The target is the copper homeostasis protein CutC from Actinomycetes.

Target sequence: MSGPAPSPLALEIAVTGPAGARVARDGGADRVELCSALELGGVTPSQGLVEAVAAVGPPVQVLIRCRPGDFVYDADEIALMVREEHHVVGAGAGGDDVGAHTERGTLDTQALRRLVAAAHEAAATAGRPVQVSL

Starting binder sequence: MRVIVPLSKEQLQKLFELHRRVKENPSEETKKAFYDYVKELVVKYFKEKGLDKEILEEILDKLDKGEGEDFISFSGGVIDEDVNDNFYFN

Predicted complex (target, then binder):
Amino acid sequence: MSGPAPSPLALEIAVTGPAGARVARDGGADRVELCSALELGGVTPSQGLVEAVAAVGPPVQVLIRCRPGDFVYDADEIALMVREEHHVVGAGAGGDDVGAHTERGTLDTQALRRLVAAAHEAAATAGRPVQVSL
Amino acid sequence: MRVIVPLSKEQLQKLFELHRRVKENPSEETKKAFYDYVKELVVKYFKEKGLDKEILEEILDKLDKGEGEDFISFSGGVIDEDVNDNFYFN
């Protein structure tokens, strides 16, 4: 209608393994998002799966979600997901996707700060930048 | 909020083609074709799932401004042959 079109949307394709990652790569995706158990809404994939998908080529965002169900996590679950972030970044992830809610359904900003901090710590350990998506 | 839009194989192939055309020839016409299709996919998904219309309008407005990256990723379709699905895209 008016003016030129905006810059193109970066194209991210959700995948569950190397075969899907190759399809995304060959189609020209800018990155992939990797999870396991998609039929349950997705959970954190294994370190070996992260390694295999990272080797395909496109940058990999890894879902960090320790269990299906809601996003209202207790302290042990947050600690578990902090550990998962370190493992997936160490396995070659270019970043991760995190989420947490309060019991009232609002953003759990304290939990999210911990998860974001863990991603940055993992990046420092790996010597690579990472991207965190909330 | 992150929104994952599932796509059929045909929708994914078309999305890839339109995206590639923008990368190869960034012009008003190629970008519009890509964004129009992205908007079509998002509208269809929200309608099918009965999702919040006010959220949809916010997403469409951000797409018109080139800010949709924060809200949308895509998944591919299921390869439908009554076996397992080799493409789970969210």

Every structure here was predicted, and every binding outcome was computed from those models rather than measured.

## Variant 1

K32S+N90M changed binder Lys32 in helix 2 and the terminal Asn90, neither of which had a steady target contact. The pair was predicted to be neutral, so the starting design remained the reference. Met90 only grazed target Glu12. The binder shifted and its Arg2 lost a salt bridge to Glu12, suggesting that this ion pair was dispensable here.

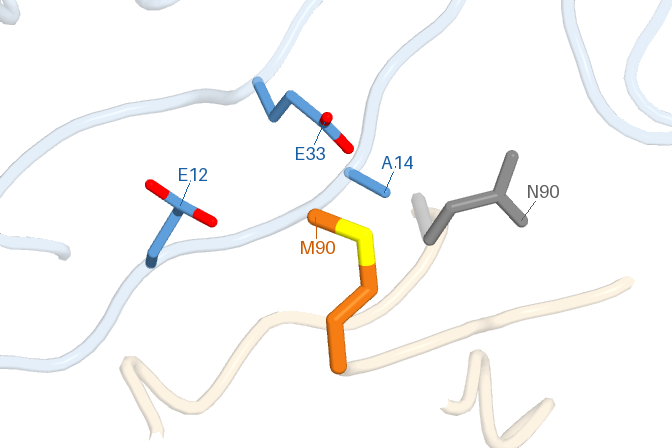
N90M near target Glu12, Ala14 and Glu33, with the old binder laid onto the new pose; old side chains are gray, new ones orange and target residues blue. Each close-up shows one of several predicted models, with close polar atoms joined by dashes; the text follows the consensus of the predictions, so the two can differ.

## Variant 2

In H19I+V38F+S73H+F74M, binder His19 of helix 1 had packed on target Leu11 and hydrogen-bonded to Asp30 and the Gly28 backbone. In the binder's strand 2, Ser73 had hydrogen-bonded to target Glu12, while Phe74 had packed on Leu11 and paired its backbone with Glu12 and Ala14. Val38 had no steady contact.

Predicted affinity was lower. Ile19 lay against target Leu9 and Leu11 but could not replace the histidine's hydrogen bonds. His73 bonded to target Glu12 and Arg31, and Met74 kept only the Glu12 backbone pairing. The losses at binder positions 19 and 74 are plausible causes, though neither was isolated.

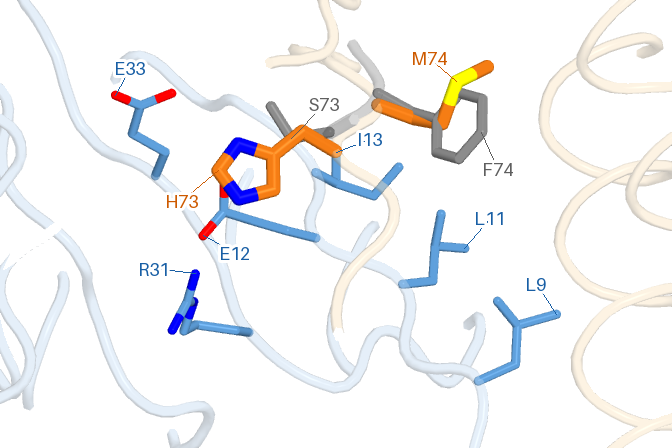
F74M and S73H beside target Leu11, Glu12, Arg31 and Glu33.

## Variant 3

F16N+F34Y+L63M+N90Q altered binder Phe16, which had rested on target Leu11, Ile13 and Gly27, and Phe34, which had covered target Leu9. Leu63 and Asn90 had no lasting contacts. A large predicted loss followed. The binder could not be placed reliably, so its new contacts are unknown. Putting a small, polar asparagine on a hydrophobic patch is a likely culprit, but the other substitutions may have contributed.

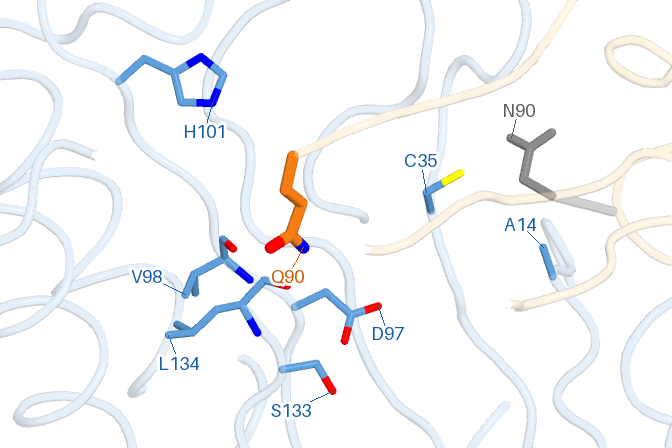
N90Q, with the variant laid onto the earlier pose, near target Cys35, Asp97 and Leu134.

## Variant 4

R2H+E28F+K32I+Y35F replaced binder Arg2, which had formed a salt bridge with target Glu12 while lying near the like-charged Arg31. In helix 2, Tyr35 had packed on target Pro8 and Leu9, whereas Glu28 and Lys32 had no steady partners. Predicted affinity was essentially unchanged, and the reference stayed. His2 made no stable contact, and Phe35 retained only Leu9. Giving up an attraction and a repulsion together at binder position 2 may have roughly balanced out.

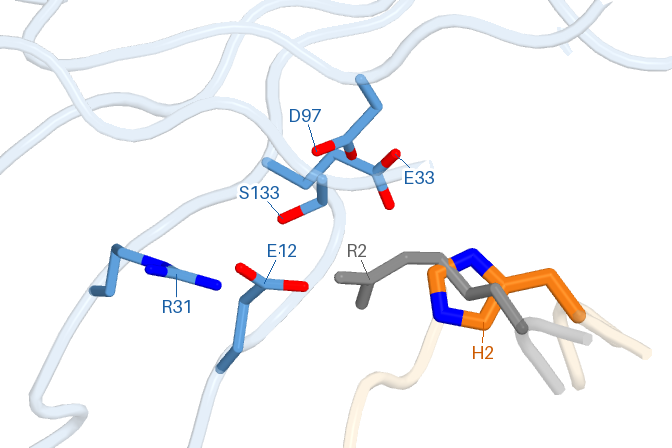
R2H near target Glu12, Arg31, Glu33 and Asp97.

## Variant 5

L15V+F16H+E28D+Y35F revisited helix 1, where binder Leu15 and Phe16 had both packed on target Leu11, with Phe16 also reaching Ile13 and Gly27. Tyr35 had touched target Pro8 and Leu9, and Glu28 nothing consistently.

The set was predicted to diminish binding. Val15 still met target Leu11, but His16 left it, keeping Ile13 and Gly27 and hydrogen-bonding to the Gly27 backbone. Since Y35F had been tolerated in variant 4, thinner hydrophobic cover over target Leu11 is the likelier explanation.

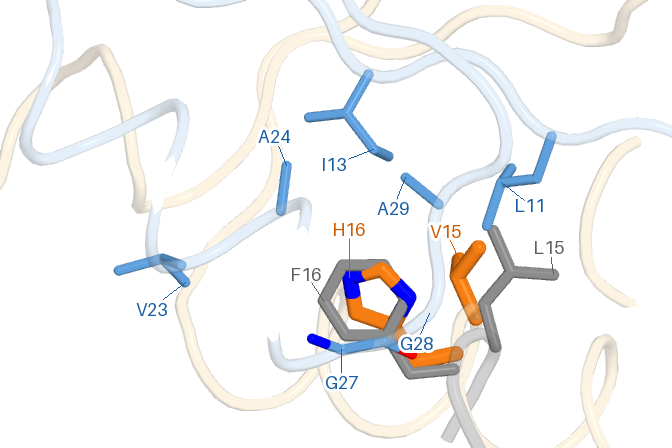
F16H and L15V against target Leu11, Ile13 and Gly27.

## Variant 6

S75M+F89Y changed binder Ser75 in strand 2, which had only brushed target Ala14, and Phe89, a loop residue without a steady contact. This variant was predicted to be beneficial and became the reference. Met75 spread across target Ala14, Val15 and Leu38, and in the shifted pose binder Ser73 gained a hydrogen bond to target Glu33. Tyr89 found no stable partner. The gain probably came from methionine covering nonpolar surface beyond a serine's reach, although it was not tested alone.

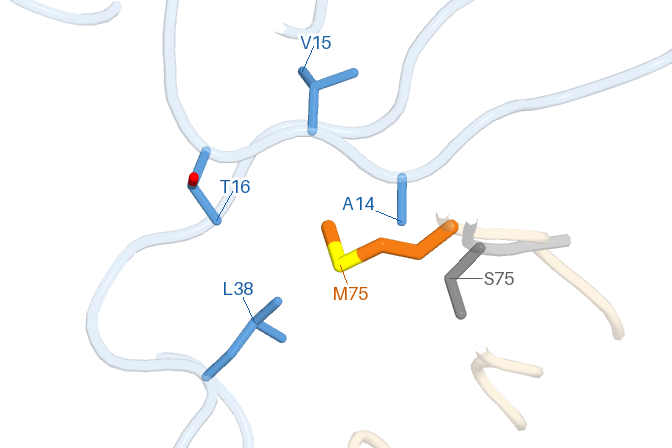
S75M beside target Ala14, Val15, Thr16 and Leu38.

## Variant 7

E69M stood alone. In the new reference, binder Glu69 of helix 4 had lain against target Leu9 and hydrogen-bonded to the Ala10 backbone. Predicted affinity was higher, and Met69 was carried forward. The binder shifted, and the methionine packed on target Leu11. Burying a carboxylate among leucines is costly, so a flexible hydrophobic side chain was probably worth more here than the lost hydrogen bond.

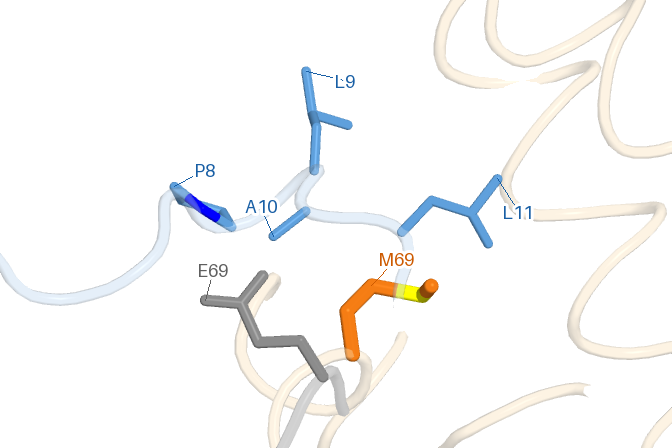
E69M next to target Pro8, Leu9, Ala10 and Leu11.

## Variant 8

R2K+T30N+V43T+N84D returned to binder Arg2, which by then bridged target Glu12, Glu33 and Asp97 but also sat near Arg31. Thr30 and Val43 in helix 2 had no steady contacts, and Asn84 had skimmed target Glu39.

The result was a predicted gain, and all four substitutions entered the reference. Lys2 kept the salt bridges to target Glu12 and Asp97 and was no longer close to Arg31; the other new residues made no lasting contacts. Lysine's compact charged tip may suit this mixed-charge site, but it cannot be credited separately.

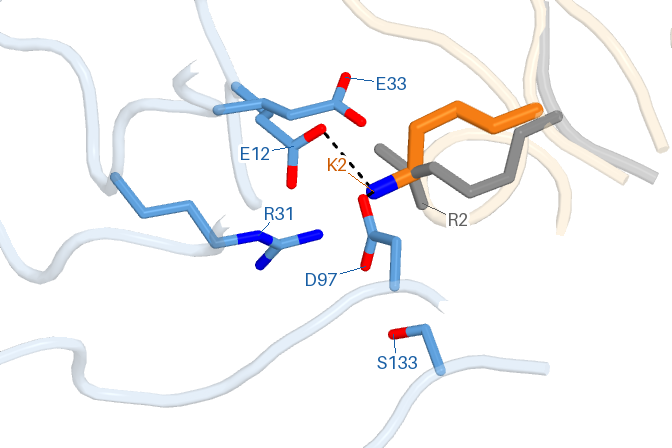
R2K among target Glu12, Arg31, Glu33 and Asp97.

## Variant 9

K2R+M69E+M75S+Y89F restored four starting residues. Binder Lys2 had bridged target Glu12 and Asp97, Met69 had packed on Leu11, Met75 had covered Ala14 and Leu38, and Tyr89 had grazed target Phe71. The combination was predicted to be strongly deleterious. Arg2 regained target Glu33, but Glu69 went back to Leu9 and Ala10, and Ser75 scarcely reached Ala14. Binder His19, Val22 and Tyr35 also lost contacts along the target's Pro8–Leu9 loop. An extra salt bridge apparently could not make up for the missing methionine packing.

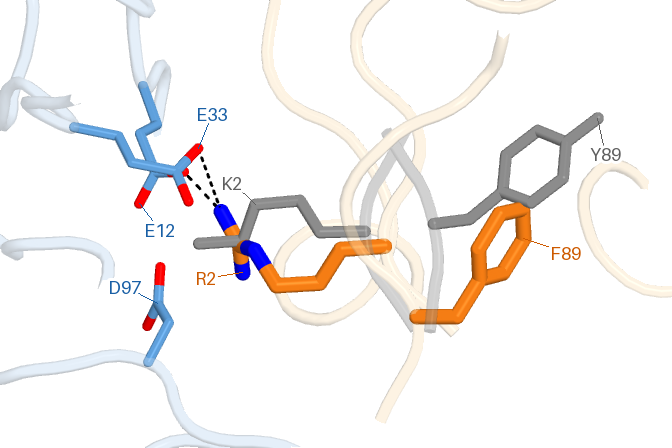
K2R and Y89F, with target Glu12, Glu33 and Asp97.

## Variant 10

K23D+F74K changed binder Lys23, the helix 1 partner of target Asp30, and Phe74, which had combined packing on target Leu11 with backbone pairing to Glu12 and Ala14. Predicted affinity fell sharply. The binder adopted a different pose, with Lys74 making no steady contact and Asp23 just touching target Met1. Either change could have disrupted the original arrangement, since one would set an acid against an acid and the other a charge against a leucine.

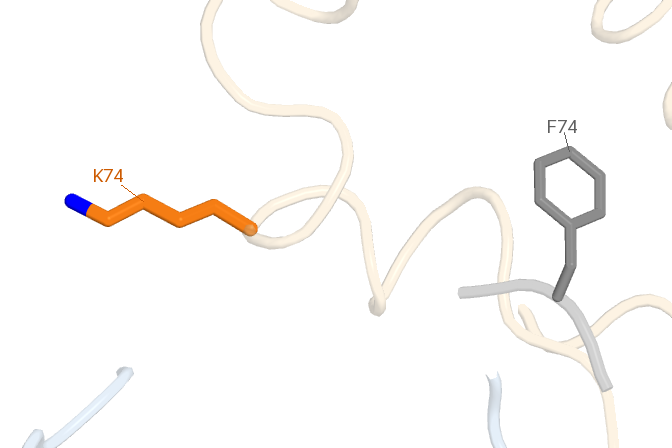
F74K, with the old binder laid onto the new pose and no target residue near enough to draw.

## Variant 11

E67F placed an aromatic ring in helix 4, where binder Glu67 had no stable target contact. It was predicted to be deleterious. Phe67 made only a glancing contact with target Pro6, and the shifted pose brought binder Lys2 near target Arg31. That repulsion may have contributed, but the contacts offer no firm explanation.

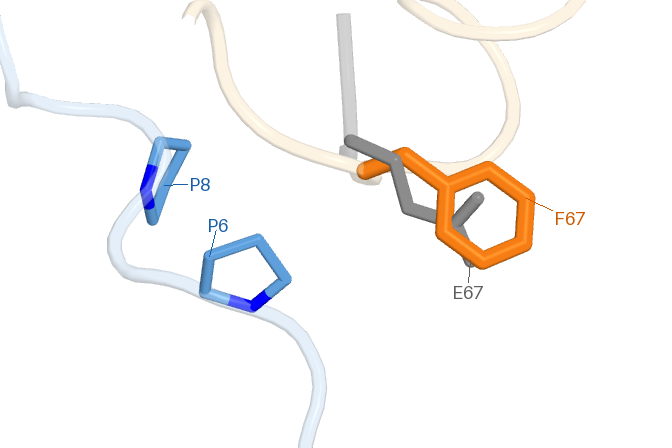
E67F near target Pro6 and Pro8.

## Variant 12

V78G+V83D+D85T+Y88I reworked the binder's C-terminal loop. Tyr88 had lightly touched target Gly41, and the others had no consistent contacts. The predicted effect was neutral, leaving the reference in place. None of the new residues engaged the target steadily, which suggests that these positions contributed little to the interface.

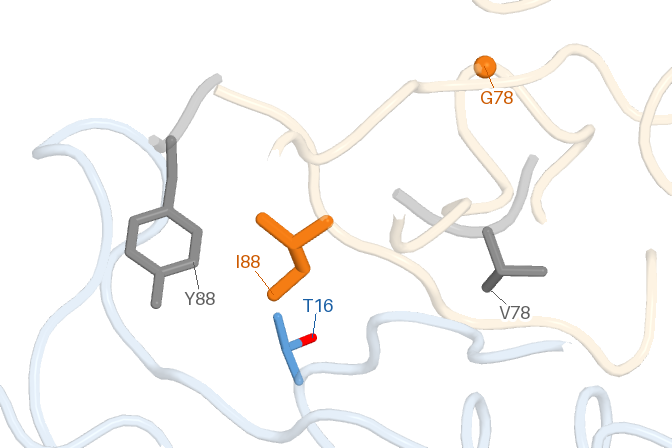
Y88I and V78G, with the old binder laid onto the new pose and target Thr16 shown.

## Variant 13

S73Y enlarged binder Ser73, whose hydroxyl had hydrogen-bonded to target Glu12 and Glu33. A large predicted loss resulted. Tyr73 packed on Glu12 but made neither bond. The binder also moved, separating its Met69 from target Leu11 and breaking the bond between its Tyr35 and the target Pro8 backbone. Tyrosine's hydroxyl probably sits too far from the backbone to stand in for serine's.

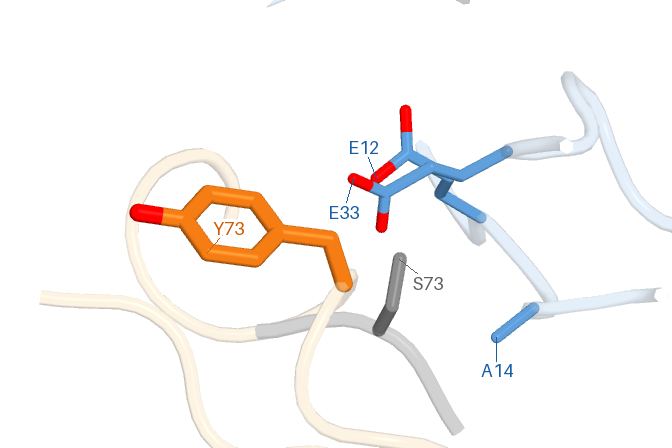
S73Y beside target Glu12, Ala14 and Glu33.

## Variant 14

K23R kept the positive charge of binder Lys23, which had formed a salt bridge with target Asp30. Predicted binding was about the same, and the reference retained lysine. Arg23 hydrogen-bonded to the target Gly28 backbone instead. The Asp30 bridge therefore seemed replaceable, at least by another polar contact from a basic residue.

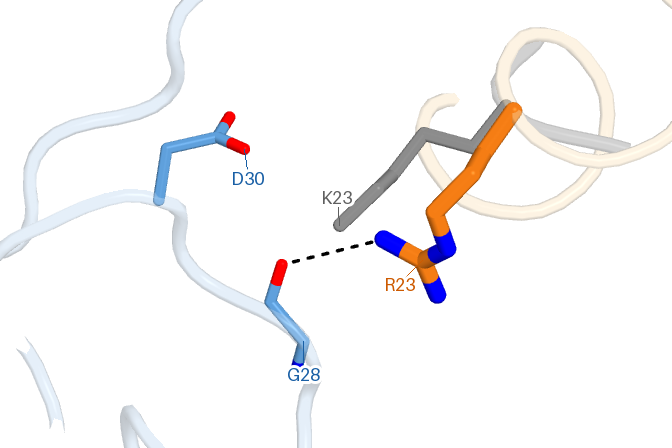
K23R near target Gly28 and Asp30.

## Variant 15

S73M put a flexible, nonpolar side chain in place of the binder serine bonded to target Glu12 and Glu33. It was predicted to diminish binding greatly. Met73 packed on target Glu12, Ala14 and Glu33 without hydrogen-bonding to them. Binder Met69 again lost target Leu11, and binder Lys2 came close to target Arg31. Together with S73Y, this suggests that the acidic pair needs a small hydrogen-bond donor, for which extra packing is no substitute.

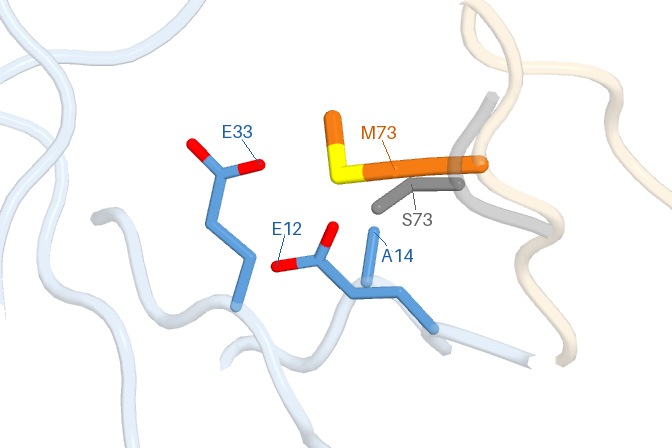
S73M against target Glu12, Ala14 and Glu33.

## Variant 16

In M1R+H19N+F74I+V83I, binder Met1 had paired its backbone with target Leu134. His19 had packed on target Leu11 and bonded to Asp30 and the Leu9 backbone. Phe74 had covered Leu11 while pairing with the target strand, and Val83 had no steady contact.

Predicted affinity was far lower. Arg1 lost target Leu134, and Asn19 stayed on Leu11 but traded its earlier bonds for one to the Gly28 backbone. Ile74 kept the strand pairing, yet it left target Leu11, as did binder Leu15 and Met69. Uncovering that leucine plausibly mattered, though no single substitution can be blamed.

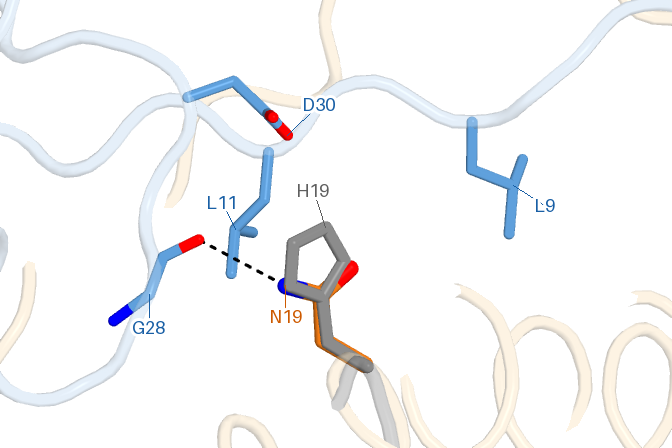
H19N among target Leu9, Leu11, Gly28 and Asp30.

## The final design

The best design was variant 8, which differed from the start by R2K+T30N+V43T+E69M+S75M+N84D+F89Y. Its predicted affinity was far higher than the starting design's, and its interface was modelled with confidence.

Final binder sequence: MKVIVPLSKEQLQKLFELHRRVKENPSEENKKAFYDYVKELVTKYFKEKGLDKEILEEILDKLDKGEGMDFISFMGGVIDEDVDDNFYYN

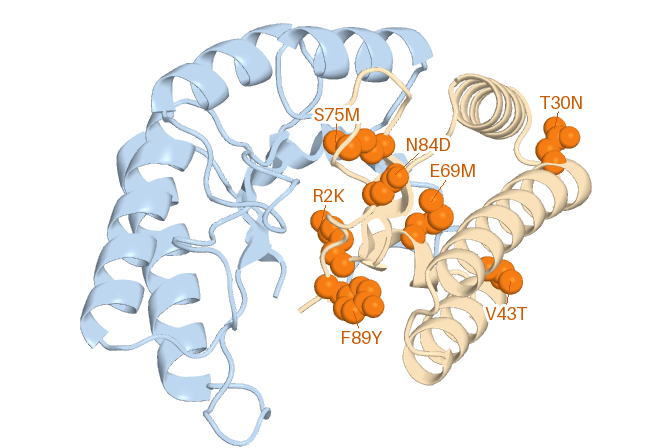
The final complex, with the target pale blue, the binder pale orange and side chains that differ from the start as orange spheres.

## What this target wants

The predictions favor a hydrophobic cluster around target Leu11, built from binder Leu15, Phe16, Met69 and Phe74, with His19 adding both packing and hydrogen bonds. Binder Val22, Phe34 and Tyr35 cover the neighboring target Leu9. Of the retained substitutions, only E69M was shown on its own to give a predicted gain.

Along the target's Glu12–Ala14 strand, the models favor backbone pairing from binder position 74, a small hydroxyl at 73 for Glu12 and Glu33, and a long nonpolar side chain at 75 for Ala14 and Leu38. At the edges, they are consistent with lysine at binder position 2 facing target Glu12 and Asp97, and either lysine or arginine at 23.

The predictions argue against bulk at binder position 73, an acid at 69 and phenylalanine at 67. Replacing Phe16, His19 or Phe74 always accompanied a predicted loss, although always alongside other substitutions. Binder positions 32, 78, 83, 85 and 88 appeared tolerant, but changing them brought no predicted benefit.